The binder covers one face of a helix near the N terminus of a bacterial DUF1817 domain-containing protein, along with the loop leading into it and a patch on a helix near the C terminus. Small and aliphatic side chains make up much of this surface, with polar and charged groups among and around them.

The target sequence is: MNAGESVRSVDQAQALASVITLVRQRFPAAKANLKPWRDDPQTRQWSEQDSLDLSFHFPGWSPRLQCRSLLIQLRFCAESAEAQPSLLGVLMRGMTYDGERWRLATVGEWLPEGPHLPQPDQVIQLQMICRDLFELFSGSTAADEAA

The starting design, a helical minibinder of 73 residues, is: MPTLSELLQAAVEAFANGDIDEAFRRAAELVESYSDDPEEAERLLRFFEELRRFYRSGGSFSSLFSRFFRRRR

Here is the predicted structure of the unmutated complex.
């Protein structure tokens, strides 16, 4: 679901603004796009109610990050819909006009996969964003990083 | 008359575009439009004010997160 269209409460507005802040603090040149998906029949199949999707666009090609834009999908636990949302995972994709260059998911070692990978210092920044996102959406157990 | 969701979405969209003053203006519309729940609108205004202070003065991330997501009742 486009993140900009999912906001229905002050808590959700605060959460989304915090996500934008987290990413832009590490990538200050990036501009946020809260509606990365077009409103057409193909993307309606992808419009899950348990995810927030947004993208960040650099002024140009980023050689160190190996993308023109960063697509971020946050997946939430549906079973606690009345309480604070629980973040289950993050999927990041480095995008260009030709498609996806790499992806990083918060499973295993949180390492990017693809034909063209970000530089190691940029991978650390992506991992820190993911860590901070889990912290942001953490309830009383912020250190639930899944042993 | 815009809905609560429309006002909230407009405020966050302005914030995403980097227009903090517009975000405040949209949040102020929320206060005017939904006087039955002014505390909710005030929370949004205070939150954007904290974010503006954070960017301007270099506030701490942990302080920001504590304030908005881990408060106790």
């Amino acid at each position: 679901m486009n993140a900009g269209e999912s906001v229905r409460s002050v808590d959700q507005a605060q959460a989304l603004a915090s996500v934008i802040t987290l990413v832009r603090q590490r990538f200050p040149a990036a501009k946020a796009n809260l509606k990365p998906w077009r409103d057409d029949p193909q993307t309606r199949q992808w419009s899950e109610q348990d995810s927030l999707d947004l993208s960040f666009h650099f002024p140009g090609w980023s050689p160190r990050l190996q993308c023109r834009s960063l697509l971020i999908q946050l997946r939430f636990c549906a079973e606690s819909a009345e309480a604070q949302p629980s973040l289950l995972g993050v999927l990041m994709r480095g995008m260009t006009y030709d498609g996806e260059r790499w992806r990083l998911a918060t499973v295993g070692e949180w390492l990017p996969e693809g034909p063209h990978l970000p530089q190691p210092d940029q991978v650390i920044q992506l991992q820190m964003i993911c860590r901070d996102l889990f912290e942001l959406f953490s309830g009383s157990t912020a250190a639930d990083e899944a042993a | 008359m815009p809905t609560l969701s429309e006002l909230l979405q407009a405020a966050v969209e302005a914030f995403a575009n980097g227009d903090i003053d517009e975000a405040f203006r949209r949040a102020a519309e929320l206060v005017e439009s939904y006087s039955d729940d002014p505390e909710e609108a005030e929370r949004l205004l205070r939150f954007f004010e904290e974010l503006r202070r954070f960017y301007r003065s270099g506030g701490s991330f942990s302080s920001l997160f504590s304030r908005f997501f881990r408060r106790r009742r």

From the binder's first helix, Leu8, Val12 and Phe15 lie along the target between Val7 and Ile20. From its third, Arg43 pairs with target Asp11 and Phe47 covers target Gln14 and Ala17. From its fourth, Phe61, Phe65 and Phe69 reach the area around target Leu22 and Leu136. All structures and changes in binding here are computed, not measured. Each step modifies the best design so far and is judged against it.

Assuming the binder acquires p.Gln9Arg + p.Phe15Tyr, the complex is predicted to be more stable. Tyr15 still rests on target Ala17 and Ile20, and adds a hydrogen bond to target Thr21 and a backbone-mediated one with target Arg24. Arg9 keeps the bond to the backbone of target Val7, despite approaching target Arg8, and binder Phe48 settles onto Ala17. The new hydroxyl is a plausible source of the gain, though it is not tested alone. Both substitutions are carried forward.

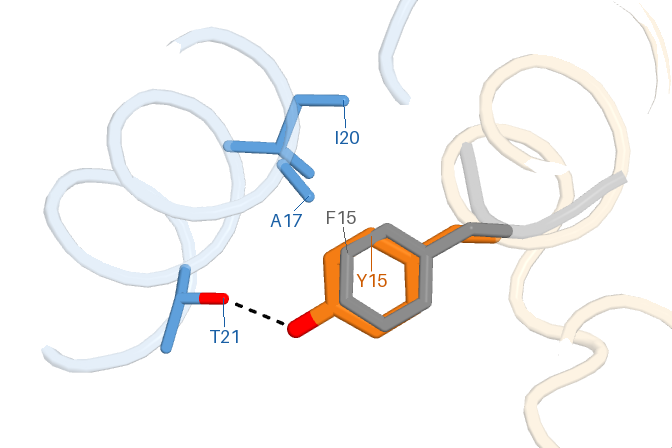
The p.Phe15Tyr site, with the old side chain gray, the new one orange, and target Ala17, Ile20 and Thr21 blue. In every panel, a dashed line is a polar contact in that particular model; the discussion ignores those that don't recur across predictions.

The binder is next modified through p.Glu13Arg + p.Arg43Glu + p.Phe68Tyr, and its predicted affinity falls. Glu43 gives up arginine's salt bridge with target Asp11, its packing against Val10 and its hydrogen bond with Gln14. Binder positions 13 and 68 only graze the target before and after, so I suspect the charge reversal.

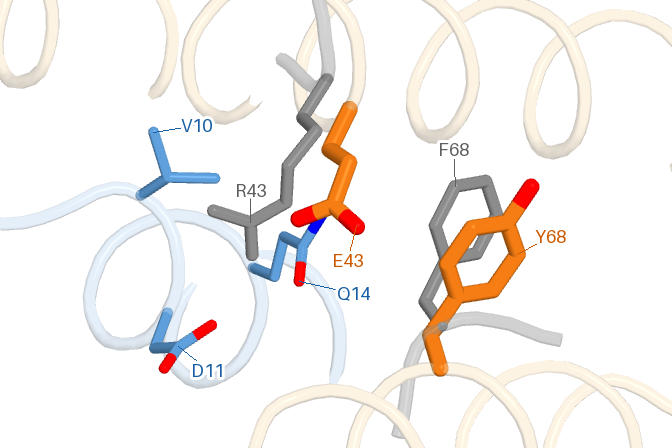
The substitutions p.Arg43Glu + p.Phe68Tyr beside target Val10, Asp11 and Gln14.

Under p.Ser5Lys + p.Tyr15Phe + p.Phe65Met, the computed affinity moves downward. Phe15 keeps the ring packing but loses the bonds to target Thr21 and Arg24, Lys5 brings positive charge up against target Arg8, and Met65 lets go of target Leu136. Any of these could contribute.

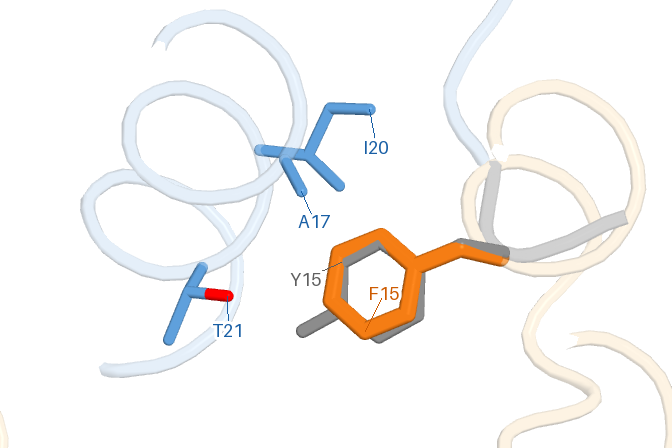
The p.Tyr15Phe site with target Ala17, Ile20 and Thr21.

Once p.Arg9Trp + p.Glu13Tyr + p.Gly59Ile + p.Phe61Ser is introduced, the design is expected to bind more weakly. Trp9 trades the hydrogen bond to target Val7 for packing against target Gly4 and Lys35. Ser61 bonds to target Gln25 but is too small to cover target Thr21 and Leu22 as the ring does. Binder positions 13 and 59 stay marginal, and new contacts from binder Ser5 to Val7 and binder Phe65 to Thr21 apparently do not compensate.

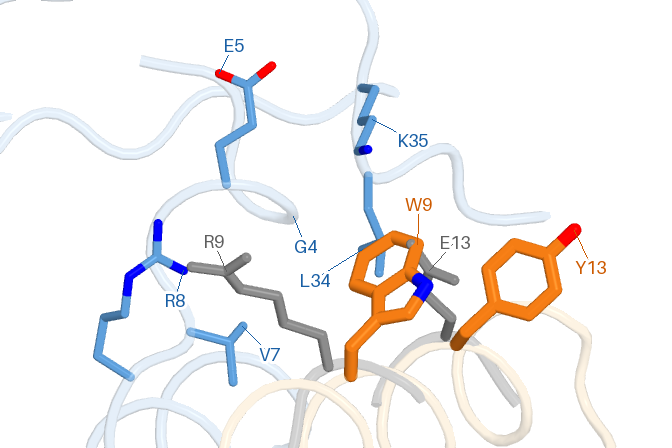
The substitutions p.Arg9Trp + p.Glu13Tyr among target Gly4, Val7, Leu34 and Lys35.

Our model estimates that p.Leu8Ile + p.Phe54Tyr leaves binding about the same. Ile8 holds target Ser9 and Val10 but loses Val7 and Ala13, and binder Phe48 comes off target Ala17. Tyr54, on the third helix, leans on target Thr21, which phenylalanine only brushes. Loss and gain may offset each other, and neither substitution is kept.

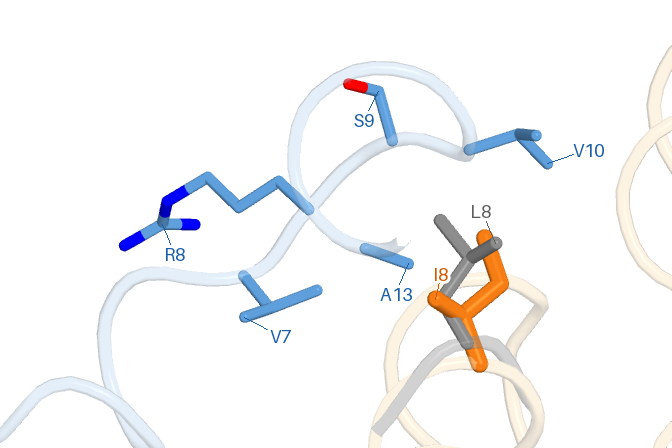
The p.Leu8Ile site with target Val7, Ser9, Val10 and Ala13.

If the binder acquires p.Arg43Trp + p.Phe61His + p.Arg72Lys, the modelled complex is far less stable. The variant cannot be placed reliably, so only the old contacts can guide us. Both arginines form salt bridges with target Asp11, and Phe61 covers target Thr21, Leu22 and Gln25. Disturbing a charged anchor and a hydrophobic one together may be too much.

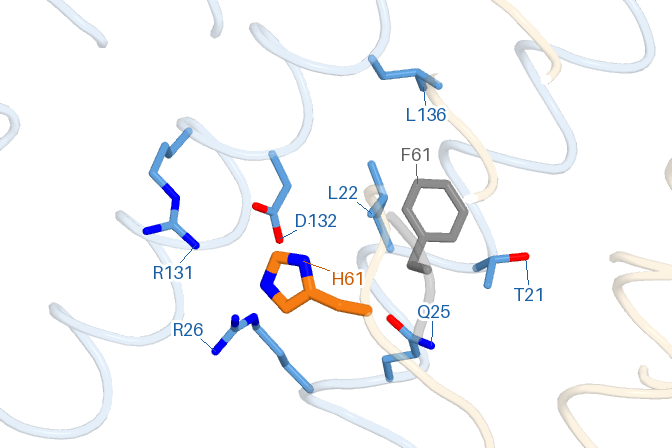
The p.Phe61His site with target Thr21, Leu22, Gln25 and Leu136.

With the binder modified through p.Leu8Ile + p.Ser35Pro, its predicted affinity holds roughly steady. Ile8 again loses target Val7 and Ala13, and binder Phe48 again leaves target Ala17. Binder position 35, in a loop, makes no lasting contact as serine or proline. The contacts do not explain why the thinner packing is tolerated, and the pair is set aside.

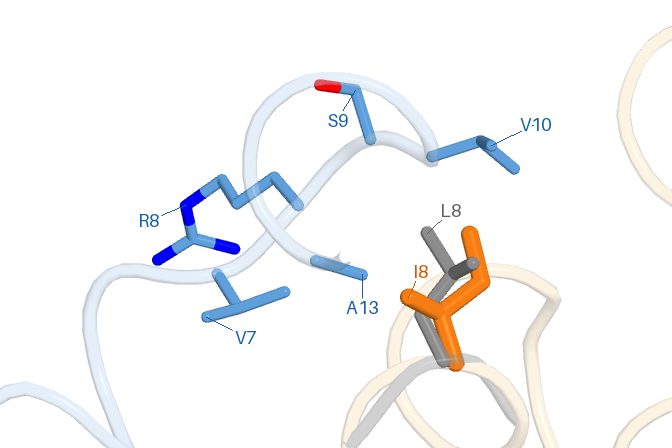
The substitution p.Leu8Ile beside target Val7 through Val10 and Ala13.

Under p.Ser5His + p.Leu8Glu, the computed affinity drops steeply, and no dependable binding geometry emerges. Ser5 only skims target Val7 and Arg8, whereas Leu8 nestles among target Val7, Ser9, Val10 and Ala13. Burying a carboxylate in that mostly apolar site is the likelier cost, though the histidine cannot be cleared.

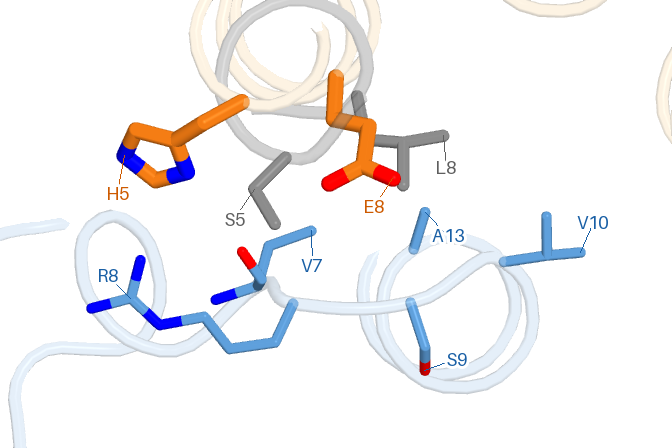
The substitutions p.Ser5His + p.Leu8Glu near target Val7, Arg8, Val10 and Ala13.

Once p.Leu51Tyr + p.Phe68Ser is introduced, the design becomes a far weaker binder in the prediction, with its position on the target uncertain. Leu51 has only glancing contact with target Ala17 and Thr21, as does Phe68 with target Gln14, so lost contacts hardly explain this. Tyrosine may crowd the interface, or either substitution may upset the binder's own packing.

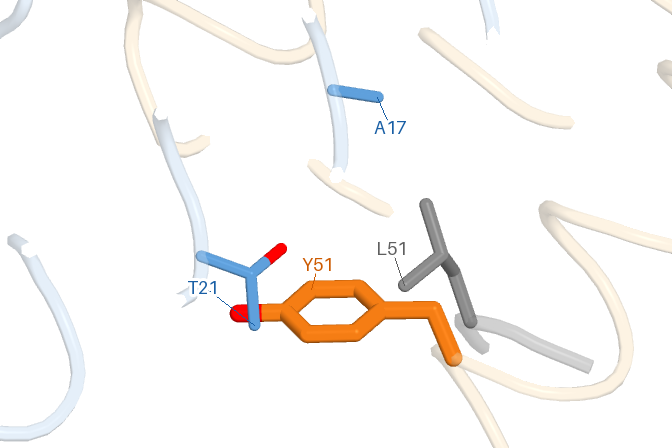
The p.Leu51Tyr site opposite target Ala17 and Thr21.

Our model estimates that p.Arg9Tyr + p.Tyr15Gln + p.Glu40Thr + p.Arg43His greatly diminishes binding. The new contacts cannot be trusted, but every replaced residue has a job: Arg9 bonds to target Val7, Tyr15 spans target Ala17 to Arg24, Glu40 rests on target Val10, and Arg43 pairs with target Asp11. The loss cannot be divided among them.

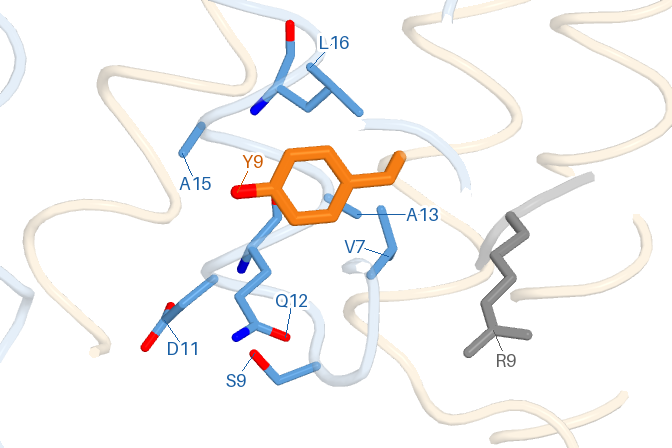
The p.Arg9Tyr site, with the variant laid onto the earlier design's pose, near target Val7, Ser9, Gln12 and Leu16.

Assuming the binder acquires p.Leu8Ile alone, the complex is predicted to be less stable. Target Val7 and Ala13 again lose their contact with this position, while binder Phe48 leaves target Ala17 and binder Phe69 leaves target Gln14. Isoleucine branches closer to the backbone and seems to fill the site less well. Since both earlier pairings come out about level, the penalty probably depends on context.

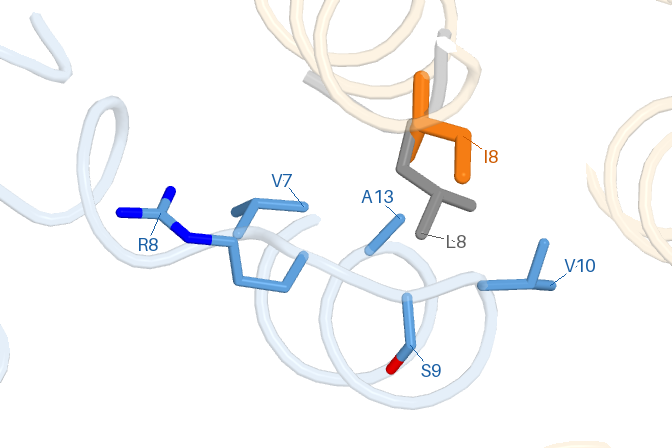
The substitution p.Leu8Ile facing target Val7, Ser9, Val10 and Ala13.

The binder is then altered through p.Ser62Arg, and its expected affinity stays about level. On the fourth helix, where serine makes no stable contact, arginine reaches target Asp132 and Glu135 to form salt bridges, but also nears target Arg131. Repulsion and the cost of shedding water may cancel the attraction. The best design so far is unchanged.

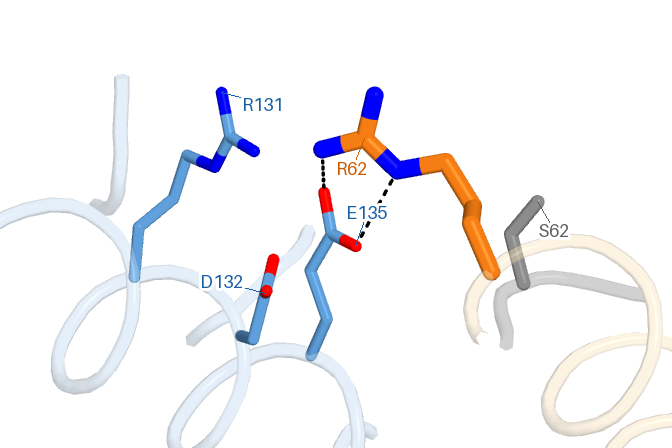
The p.Ser62Arg site with target Arg131, Asp132 and Glu135.

Under p.Ala41Leu + p.Ser62Arg + p.Phe65Leu, the predicted affinity moves upward. Leu65 preserves the packing against target Leu136, Leu41 just reaches target Val10, and Arg62 this time has no persistent partner. Elsewhere binder Phe54 gains target Gln25, binder Arg43 slips off Val10, and binder Glu40 approaches the like charge of target Asp11. A small resettling of the helices could underlie the gain, but no single contact accounts for it. All three substitutions are carried forward.

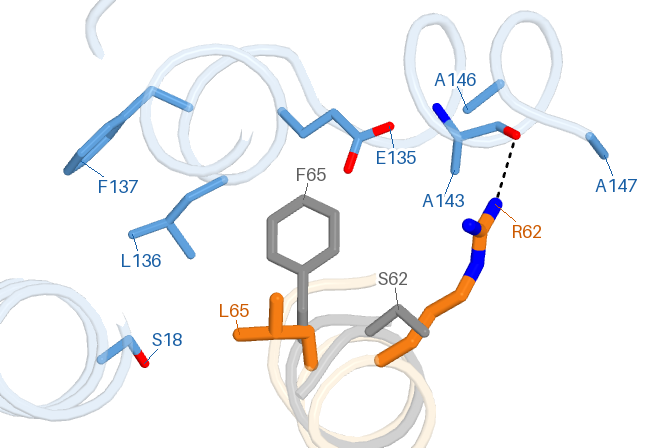
The substitutions p.Ser62Arg + p.Phe65Leu near target Ser18, Glu135 and Leu136.

Once p.Leu51Phe is introduced, the design is predicted to bind far more weakly, and it no longer docks convincingly. Leu51, on the third helix, only brushes target Thr21. This isolated substitution suggests that there is no room for an aromatic ring, whether within the binder or against the target helix, which also fits the earlier tyrosine variant.

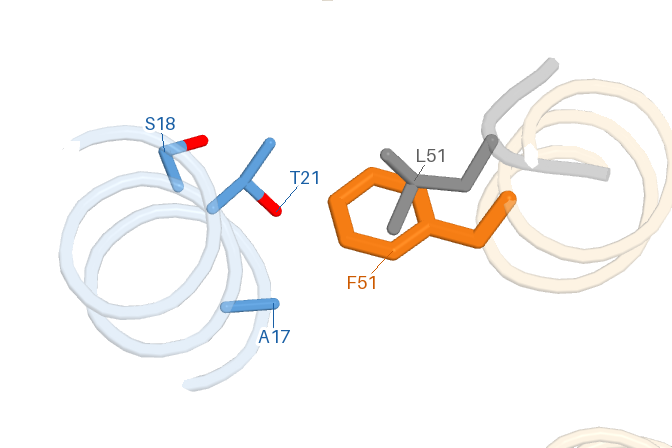
The p.Leu51Phe site opposite target Ala17, Ser18 and Thr21.

Our model estimates that p.Leu4Lys + p.Ser5Ala + p.Ser57Tyr + p.Ser63Glu boosts binding. Ala5 skims target Val7 and Arg8 just as serine does, and the other positions have no settled contact before or after, so the interface offers no explanation. Better helix propensity or a more polar exterior might help the binder itself. All four are kept.

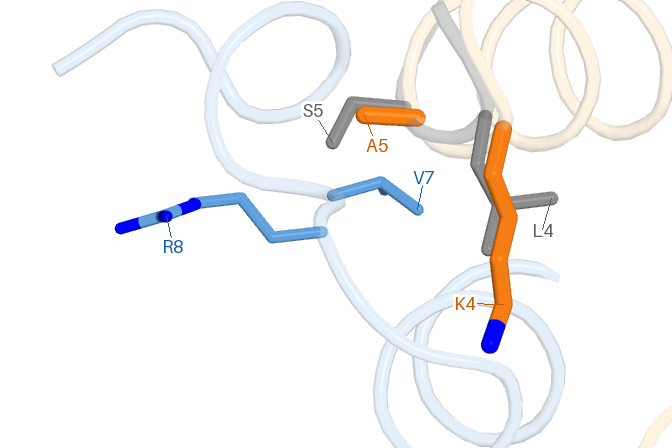
The substitutions p.Leu4Lys + p.Ser5Ala near target Val7 and Arg8.

If this updated binder acquires p.Leu8Ile, the modelled complex is about as stable as before. Leucine here packs against only target Ser9 and Val10, and isoleucine keeps just Ser9. New packing of binder Ala5 on target Arg8 and binder Arg9 on target Glu5 may make up the difference. Leucine stays.

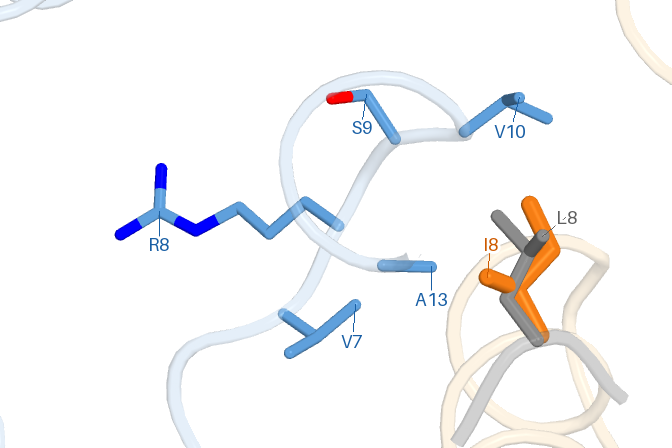
The p.Leu8Ile site alongside target Val7, Arg8, Ser9 and Val10.

The binder is modified through p.Met1Gly, and its computed affinity rises. Neither residue engages the target from the binder's N terminus. Binder Arg72, at the other end of the chain, regains its salt bridge with target Asp11, but the contacts do not show how the two events are connected. The glycine is carried forward.

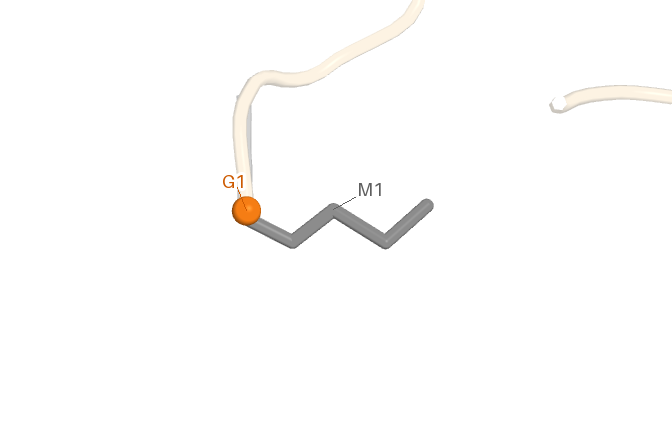
The p.Met1Gly site, with no target residue close enough to be drawn.

Under p.Thr3Ser + p.Tyr34Phe + p.Phe54Tyr, the predicted affinity hardly moves. The two loop substitutions have no sustained contact with the target. Tyr54 stays on target Thr21 and exchanges packing against target Gln25 for a hydrogen bond to it, apparently an even trade. None is retained.

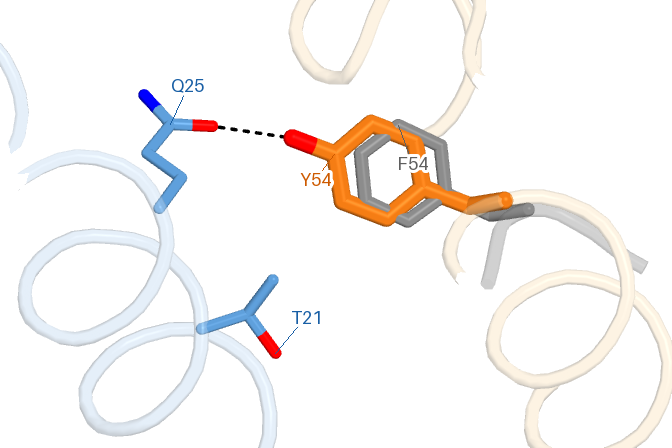
The p.Phe54Tyr site with target Thr21 and Gln25.

Once p.Tyr15Arg + p.Arg43Asn + p.Phe61Asn + p.Arg70Thr is introduced, the design is expected to be a much weaker binder, and its placement is unresolved. The step removes the ring over target Ala17 and Ile20, a charge paired with target Asp11, and the ring spanning target Ser18 to Gln25. Arg70 merely grazes target Glu135 and Asp144, so the other three losses probably matter more.

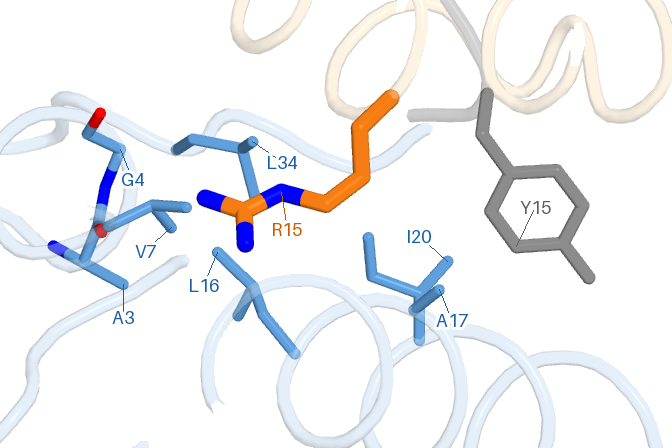
The p.Tyr15Arg site, with the variant laid onto the earlier design's pose, near target Leu16, Ala17, Ile20 and Leu34.

The best design overall carries p.Met1Gly + p.Leu4Lys + p.Ser5Ala + p.Gln9Arg + p.Phe15Tyr + p.Ala41Leu + p.Ser57Tyr + p.Ser62Arg + p.Ser63Glu + p.Phe65Leu. It is predicted to bind far better than the starting design, with a confidently modelled interface in which binder Arg62 does pair with target Glu135.

Its sequence is: GPTKAELLRAAVEAYANGDIDEAFRRAAELVESYSDDPEELERLLRFFEELRRFYRYGGSFRELLSRFFRRRR

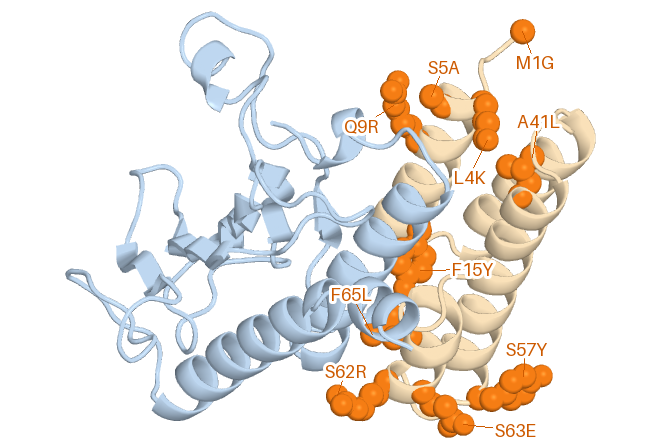
The whole final complex, with the target pale blue, the binder pale orange and the side chains that differ from the start as orange spheres.

Against this target, the predictions favor hydrophobic cover along the exposed helix, secured by well-placed polar contacts. On the binder's first helix, that means Leu8 against target Ser9 and Val10, Val12 against target Ala13 and Leu16, and a donor at position 9 for the backbone of target Val7. Tyr15 offers both a ring for target Ala17 and Ile20 and a hydroxyl suited to Thr21. From the other helices, Phe47, Phe48, Phe54, Phe61 and Phe69 cover the target from Gln14 to Gln25, while Leu65 suffices against target Leu136. Binder Arg43 and Arg72 supply the positive charge for target Asp11. Several of these preferences rest on contacts or grouped substitutions alone, and some predicted gains come from positions that scarcely meet the target.

The predictions argue most directly against an aromatic ring at binder position 51. With less certainty, they disfavor an acid at 8, polar replacements for the rings at 15 and 61, and the loss of arginine at 43. Isoleucine at 8 never improves on leucine, and added salt bridges at the rim bring no predicted gain by themselves.